The binder covers a stretch of β-strands and neighboring loops on the F-type H+-transporting ATPase subunit epsilon from Eubacteriales, a surface where hydrophobic side chains lie among serines and threonines. It is a 93-residue minibinder that meets this surface with strands, loops and a helix. All structures and binding effects here are inferred by computation, not observed in experiments.

Target sequence: MKTFPLIISSPDGDLFRGDAGMLILRGTEGDLAIMAGHVPFVTAVVRSNCVVITDTDERKEGVIESGLLTVDADKTTVLTSALTWNK

Starting binder: SRRVLVLVLKKSKNAKKAANAGDLEDADIDEPEDVDEEELPKDTIKIEGDEVEVVVVLDLKDYSPKLLKFILEHLKEQAKKGWLISARPYKVQ

Backbone model:
């Protein structure tokens, strides 16, 4: 699986930083998945289940709070108040 | 009444130079414009050839002042990469 740089941050610090194979969360228009090569994109993030597939194929799941998702050529960034991992 | 912050993000590759990189407009979250729900901009994504326009509506009950400041500082960095970004507060009647 190809990977992309992913940063999930809150005002108090990073909640995830590393390479990921997939990011799943809910935007304003519904659930969405980000993978390597995704086009530039911006959306509000609503409180939802968040799934990160890591570069070692580990599946991390949690609840992400409201925030903003930005995707650019260099990296994917999620700014949120909190991410609470279930596993 | 509810309060929202509407972000408009625009990027064009055809005619854009570094000199046309967008700056984030100052947002005065404490001085919102009064609007009816019907007049409020909606979340949209428009891609037309080399131009991208994104409208994002943030419902401020879900975004603390600390989170908003964090987001706006991030968007200022994105503006340096060729995005024209504006933020406008509204109070929905």
């Amino acid at each position: 699986m190809k990977t992309f740089p992913l940063i999930i941050s809150s005002p108090d610090g990073d909640l995830f930083r590393g390479d990921a194979g997939m990011l799943i969360l809910r935007g304003t228009e519904g659930d969405l998945a980000i993978m390597a090569g995704h086009v530039p994109f911006v959306t509000a993030v609503v409180r939802s289940n968040c799934v990160v597939i890591t570069d070692t194929d580990e599946r991390k799941e949690g609840v992400i709070e409201s925030g903003l998702l930005t995707v650019d050529a260099d990296k994917t960034t999620v700014l949120t108040s909190a991410l609470t991992w279930n596993k | 009444s509810r309060r929202v912050l509407v972000l408009v993000l625009k990027k064009s590759k055809n005619a854009k130079k570094a000199a046309n990189a967008g700056d984030l407009e100052d947002a005065d979250i404490d001085e919102p414009e009064d609007v009816d729900e019907e007049e409020l901009p909606k979340d949209t994504i428009k891609i037309e050839g080399d131009e991208v326009e994104v409208v994002v509506v943030l419902d401020l009950k879900d975004y603390s002042p600390k989170l908003l400041k964090f987001i706006l500082e991030h968007l200022k960095e994105q503006a340096k990469k060729g995005w024209l970004i504006s933020a406008r507060p509204y109070k929905v009647q």

Each trial makes substitutions in the template, the best design so far. Residues belong to the binder unless marked as the target's.

Problem: What does Y63R/I71Y, in a loop and the helix, do to the starting design?

Solution: Predicted affinity is far lower. Y63 rests against target S66 and G67 and hydrogen-bonds to the latter's backbone, whereas arginine finds no stable partner. Y71 keeps the isoleucine's contacts with target L68 and L79, so the lost loop anchor is the likelier cause.

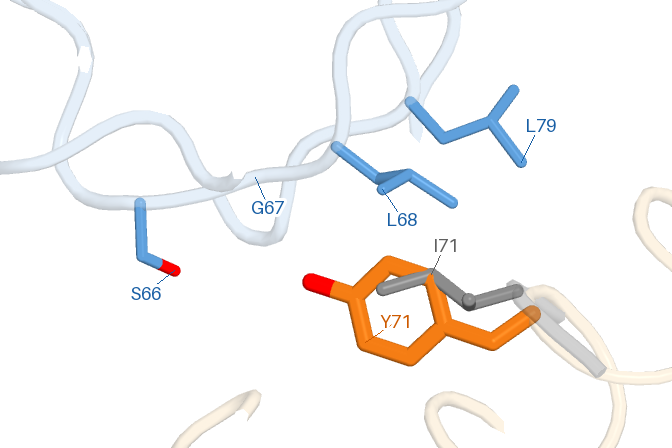
I71Y beside target S66, G67, L68 and L79, with the old side chain gray, the new one orange and target residues blue. Throughout, dashed lines are the polar contacts of just the one model drawn; a bond that most other predictions lack is treated as absent in the text.

Problem: How does the helix take F70N/H74F?

Solution: The design is far inferior by the score. In the template, F70 covers target S9, S10, P11 and L79, while H74 hydrogen-bonds to target T70, which phenylalanine's side chain cannot do. The variant cannot be placed reliably on the target, so its contacts are unknown and neither substitution can be singled out.

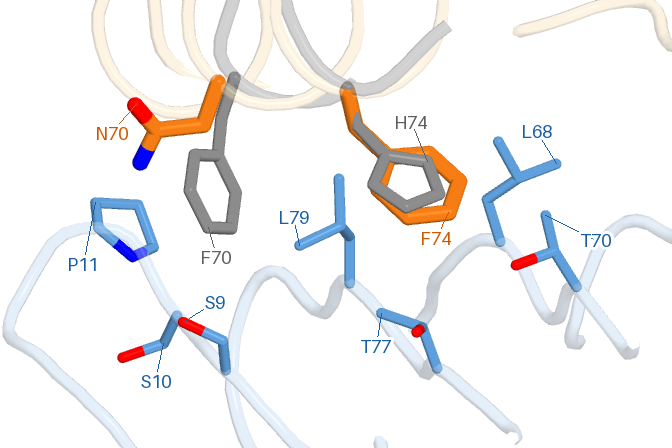
F70N/H74F with target S9, S10, P11, L68, T70, T77 and L79.

Problem: What comes of I45L/L58F, two hydrophobic exchanges in the strands?

Solution: Predicted affinity is lower. Position 45 still meets target F41 and position 58 still meets target A44, though D43 leaves target T28. The new shapes may fit less comfortably, but the contacts explain little.

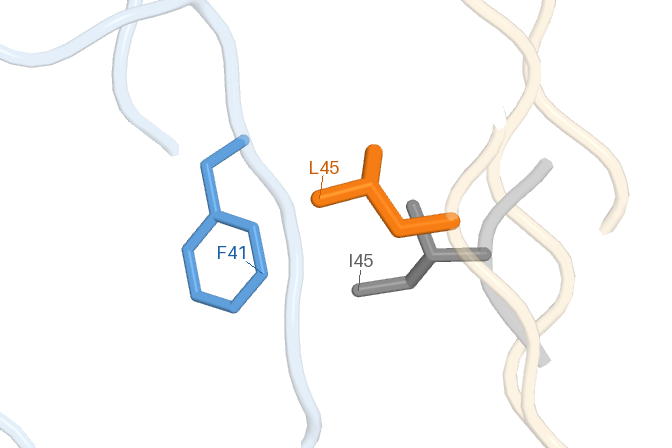
I45L next to target F41.

Problem: What happens with L58E/D62N, which adds one negative charge and removes another?

Solution: Predicted affinity is much lower. Glutamate gives up the leucine's contact with target A44, while position 62 only grazes target S66 in either form. The binder shifts: V57 reaches target A44, but contacts with target T28, F41 and V42 are lost. A carboxylate is costly to strip of water, so it plausibly suits this nonpolar spot poorly.

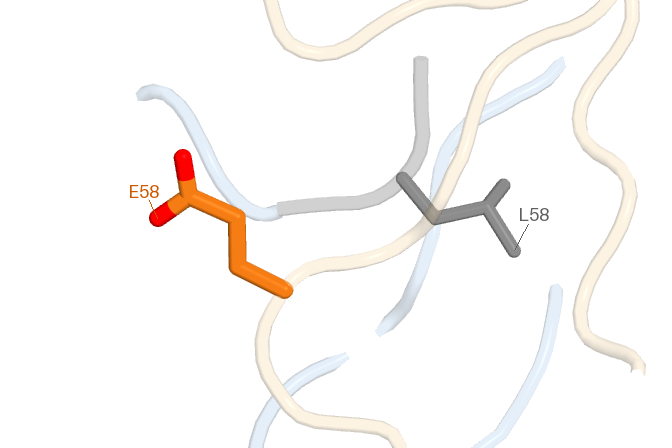
L58E, with the old binder laid onto the new pose.

Problem: How does L9F/Y63H, in the first strand and a loop, compare?

Solution: It is inferior by the score. F9 keeps the leucine's contact with target V42. H63 stays against target S66 and G67 but lacks the backbone hydrogen bond, perhaps because histidine is shorter than tyrosine. L67 also loses target S81.

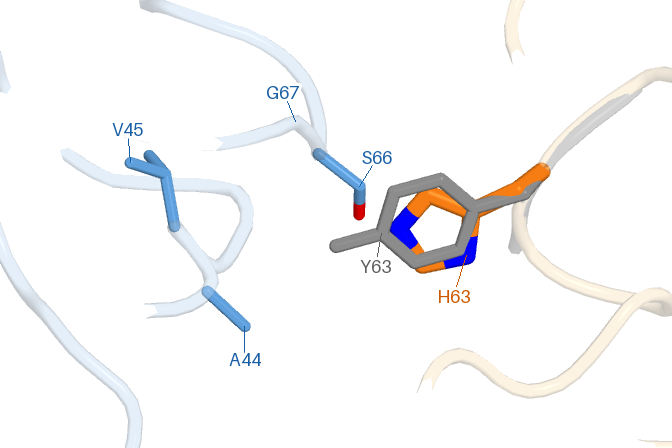
Y63H with target A44, V45, S66 and G67.

Problem: What about Y63S/L75Y, shrinking a loop residue and enlarging a helix residue?

Solution: Predicted affinity is far lower. Serine holds none of the tyrosine's contacts, probably for lack of reach, and Y75 only brushes target L68, T70 and L79. Contacts elsewhere with target T28, A44 and S81 disappear too.

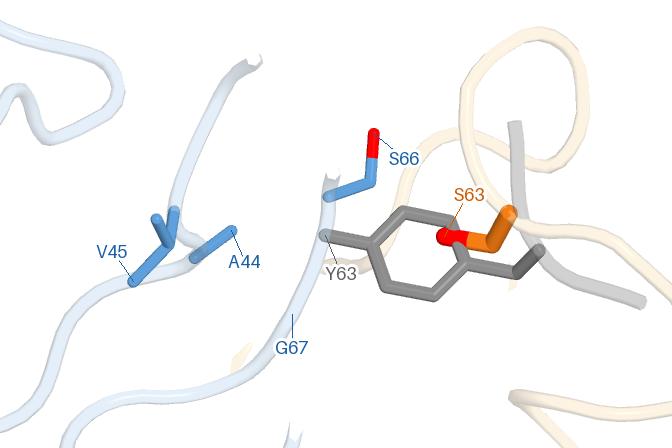
Y63S with target A44, V45, S66 and G67.

Problem: Where does F70W/I71M, at adjacent helix positions, leave the design?

Solution: It is about level by the score, so the template stays. Tryptophan covers the same target residues as phenylalanine, and M71 adds target G67 to L68 and L79. The strands trade some contacts with target V42 and T43 for others with target E29, P40 and F41. Both helix positions seem to accept other hydrophobic shapes.

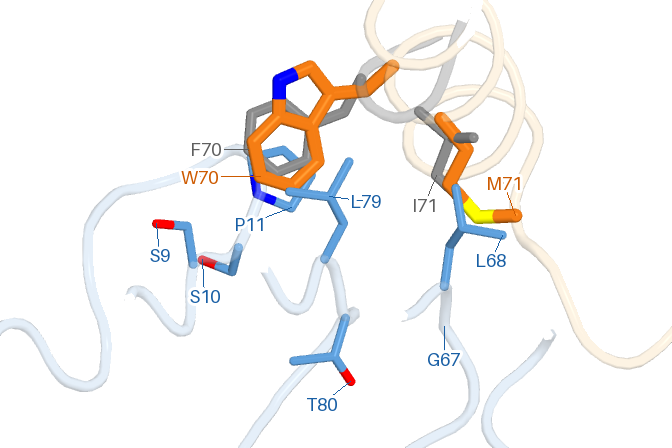
F70W/I71M with target S9, S10, P11, G67, L68, L79 and T80.

Problem: What do the two phenylalanines of Y63F/L67F bring?

Solution: Predicted affinity is essentially unchanged, and the pair is not kept. Without the hydroxyl, F63 makes no hydrogen bond and only skims target S66 and G67. F67 loses target S81, keeps target T80 and adds target P11, G67 and L79, while W83 gains target V42. This extra packing may offset the loosened loop.

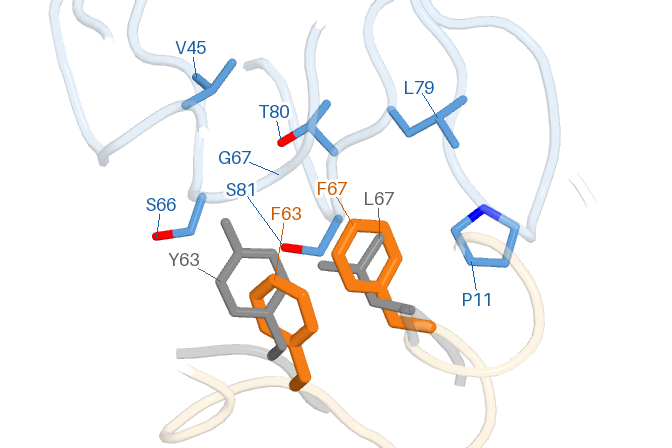
Y63F/L67F with target P11, V45, S66, G67, L79, T80 and S81.

Problem: How does D43N/F70M, in a loop and the helix, fare?

Solution: Predicted affinity is higher, and this becomes the template. N43 still touches target T28, and M70 still covers target S9, S10, P11 and L79. Elsewhere, K11 gains target P40, I45 gains target E29 and L67 gains target L79, although L58 leaves target A44 and K66 loses its salt bridge to target D12. Removing a negative charge near target E29 could help, as could methionine's flexibility, but their effects cannot be separated.

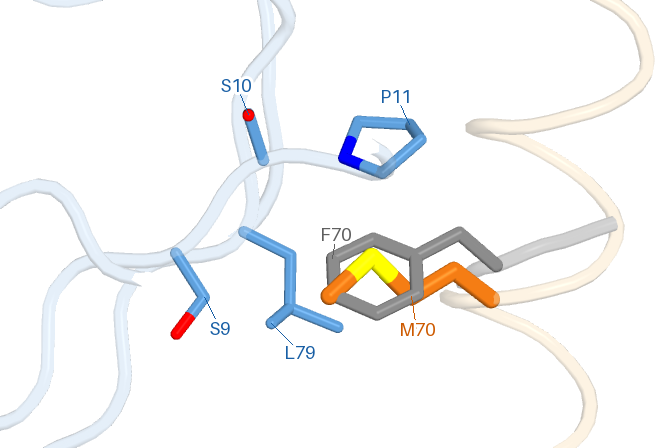
F70M against target S9, S10, P11 and L79.

Problem: What does I45V/M70L do to this new template?

Solution: It makes little difference by the score and is not adopted. The smaller V45 keeps target F41 but loses target E29, and L70 keeps target S10, P11 and L79 but loses target S9. Those two lost contacts appear dispensable.

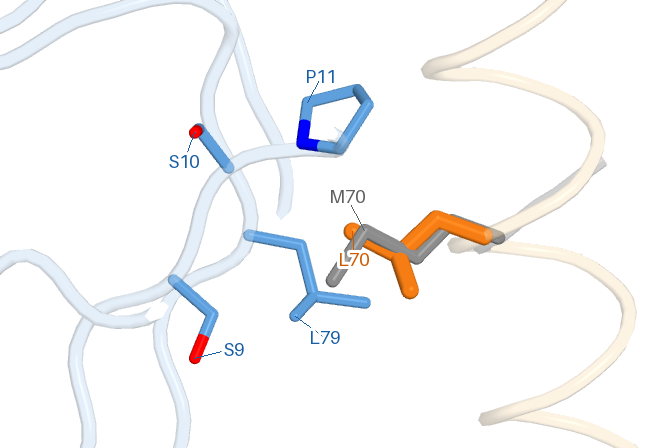
M70L against target S9, S10, P11 and L79.

Problem: What follows from V8F/A27F, in the first strand and a loop?

Solution: The design is superior by the score and takes over as the template. Neither position holds a stable target contact before or after, and the only gain is K13 against target V39. The rings might adjust the binder's own packing, but the contacts do not establish a cause.

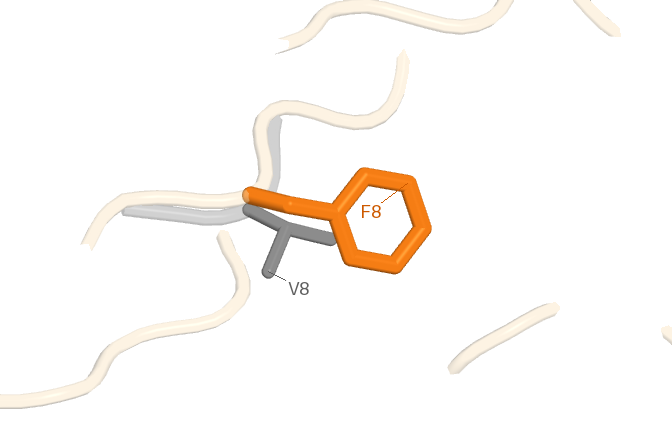
V8F, with no target residue close enough to draw.

Problem: How do the larger side chains of V56M/L75W, in a strand and the helix, perform?

Solution: Predicted affinity is far lower. V56 spans target V42, T43 and A44, but methionine loses the first of these. W75 keeps the leucine's contact with target L68 and reaches target V42, which L9 now leaves. K13 and L67 also lose target V39 and P11, respectively. The added bulk may push neighbors out of place.

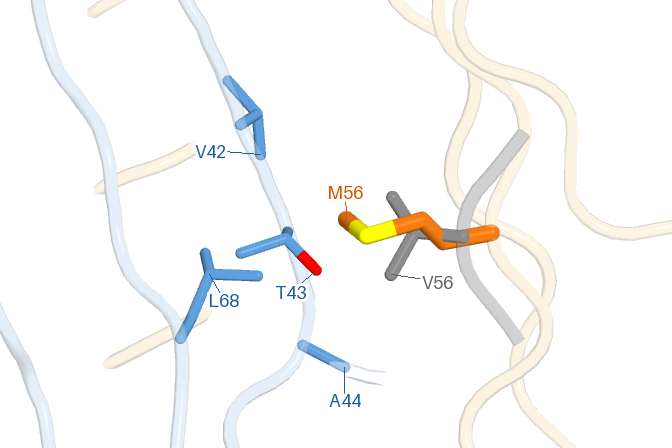
V56M with target V42, T43, A44 and L68.

Problem: What is the effect of Y63D/L67V, in a loop and the helix?

Solution: The result is far inferior by the score. Aspartate loses both the packing and the hydrogen bond at target G67. V67 retains target P11 and S81 but no longer reaches target L79 and T80. Unlike F67 earlier, it offers no extra packing that might make up for the missing tyrosine.

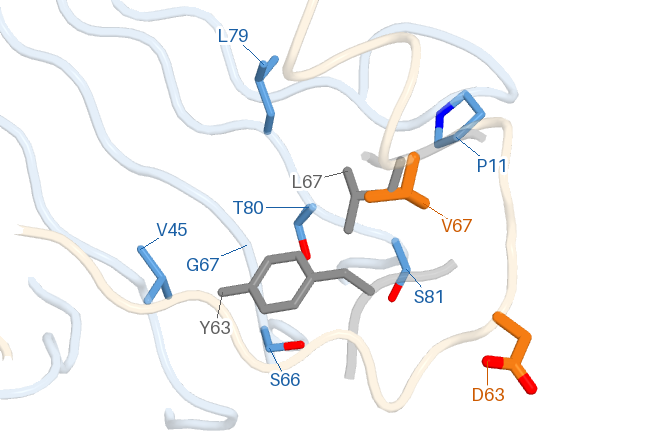
Y63D/L67V with target P11, V45, S66, G67, L79, T80 and S81.

Problem: How does the template respond to I47L/M70T, in a strand and the helix?

Solution: Predicted affinity is about the same, and the template stands. Position 47 loses a glancing touch on target V39, and the binder's new threonine contacts only target L79. N43 leaves target T28, but V52 gains target P40, L58 regains target A44 and K66 again pairs with target D12, which may compensate.

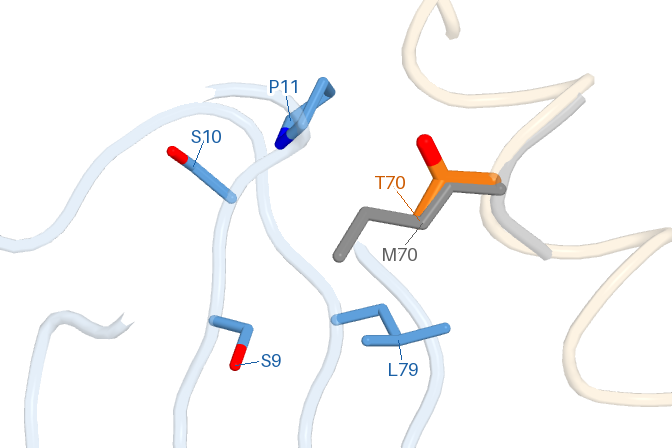
M70T with target S9, S10, P11 and L79.

Problem: What does K11N/W83Y, in the first strand and a late loop, change?

Solution: Predicted affinity is lower. Position 11 touches target P40 either way. W83 lies across target P40, F41 and V42, whereas tyrosine keeps only the proline, adding target D72 and a hydrogen bond to the backbone of target A73. That bond may not repay the lost hydrophobic cover, though K11N and shifts elsewhere could also matter.

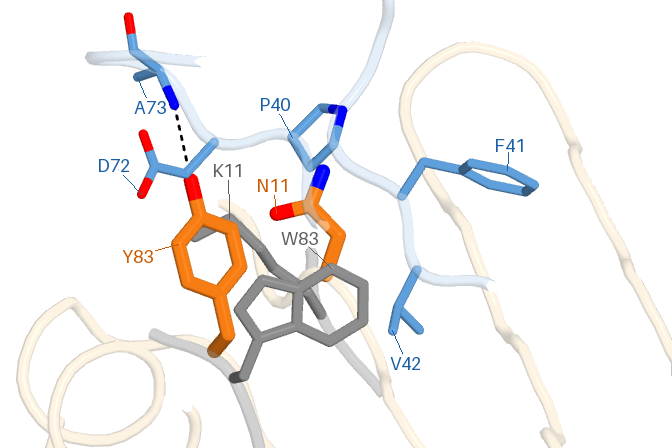
K11N/W83Y with target P40, F41, V42, D72 and A73.

Problem: What results from E31K/V54A, a charge reversal in a loop and a smaller strand residue?

Solution: The design roughly ties with the template by the score and is not kept. Neither residue at 31 engages the target steadily. A54 gives up target F41 and only grazes target V42, so the valine's contact seems to contribute little.

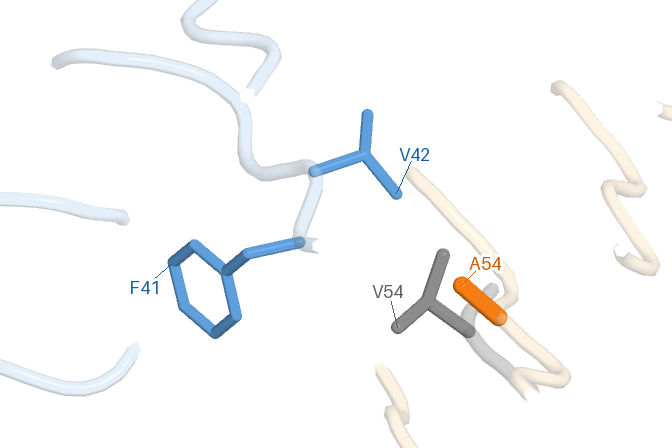
V54A beside target F41 and V42.

The best design overall carries V8F/A27F/D43N/F70M. Its predicted affinity is far higher than the starting binder's, and its interface is modelled with confidence.

Final binder: SRRVLVLFLKKSKNAKKAANAGDLEDFDIDEPEDVDEEELPKNTIKIEGDEVEVVVVLDLKDYSPKLLKMILEHLKEQAKKGWLISARPYKVQ

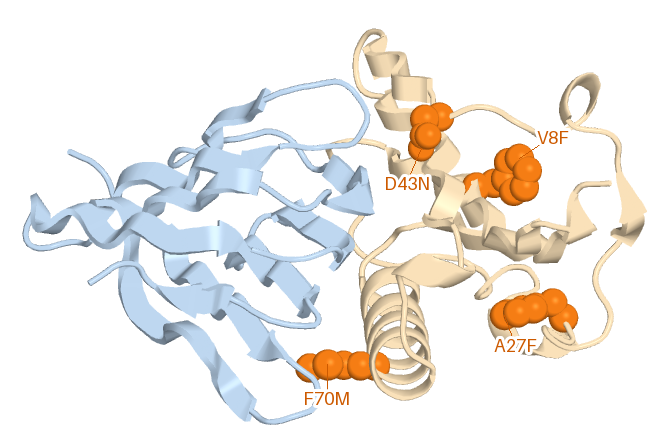
The final complex, with the target pale blue, the binder pale orange and side chains that differ from the start as orange spheres.

For this target, the predictions favor broad hydrophobic cover with a few polar anchors. L9, I45, V56 and W83 cover the target from P40 to A44, while L67, M70, I71 and L75 cover the area around target P11, L68 and L79. They favor tyrosine at 63, bonded to the backbone of target G67; only phenylalanine, accompanied by L67F, holds level in its place. H74 bonds to target T70, and Q78 and K81 engage target D72, though none is tested alone.

Position 70 is permissive, with methionine in the best design and tryptophan, leucine and threonine in variants that hold level. The predictions also favor N43 together with M70, and the F8/F27 pair away from the interface. With the caution that every substitution comes paired, they argue against small or charged residues at 63, a negative charge at 58, extra bulk at 56 and 75, and the combinations F70N/H74F and K11N/W83Y.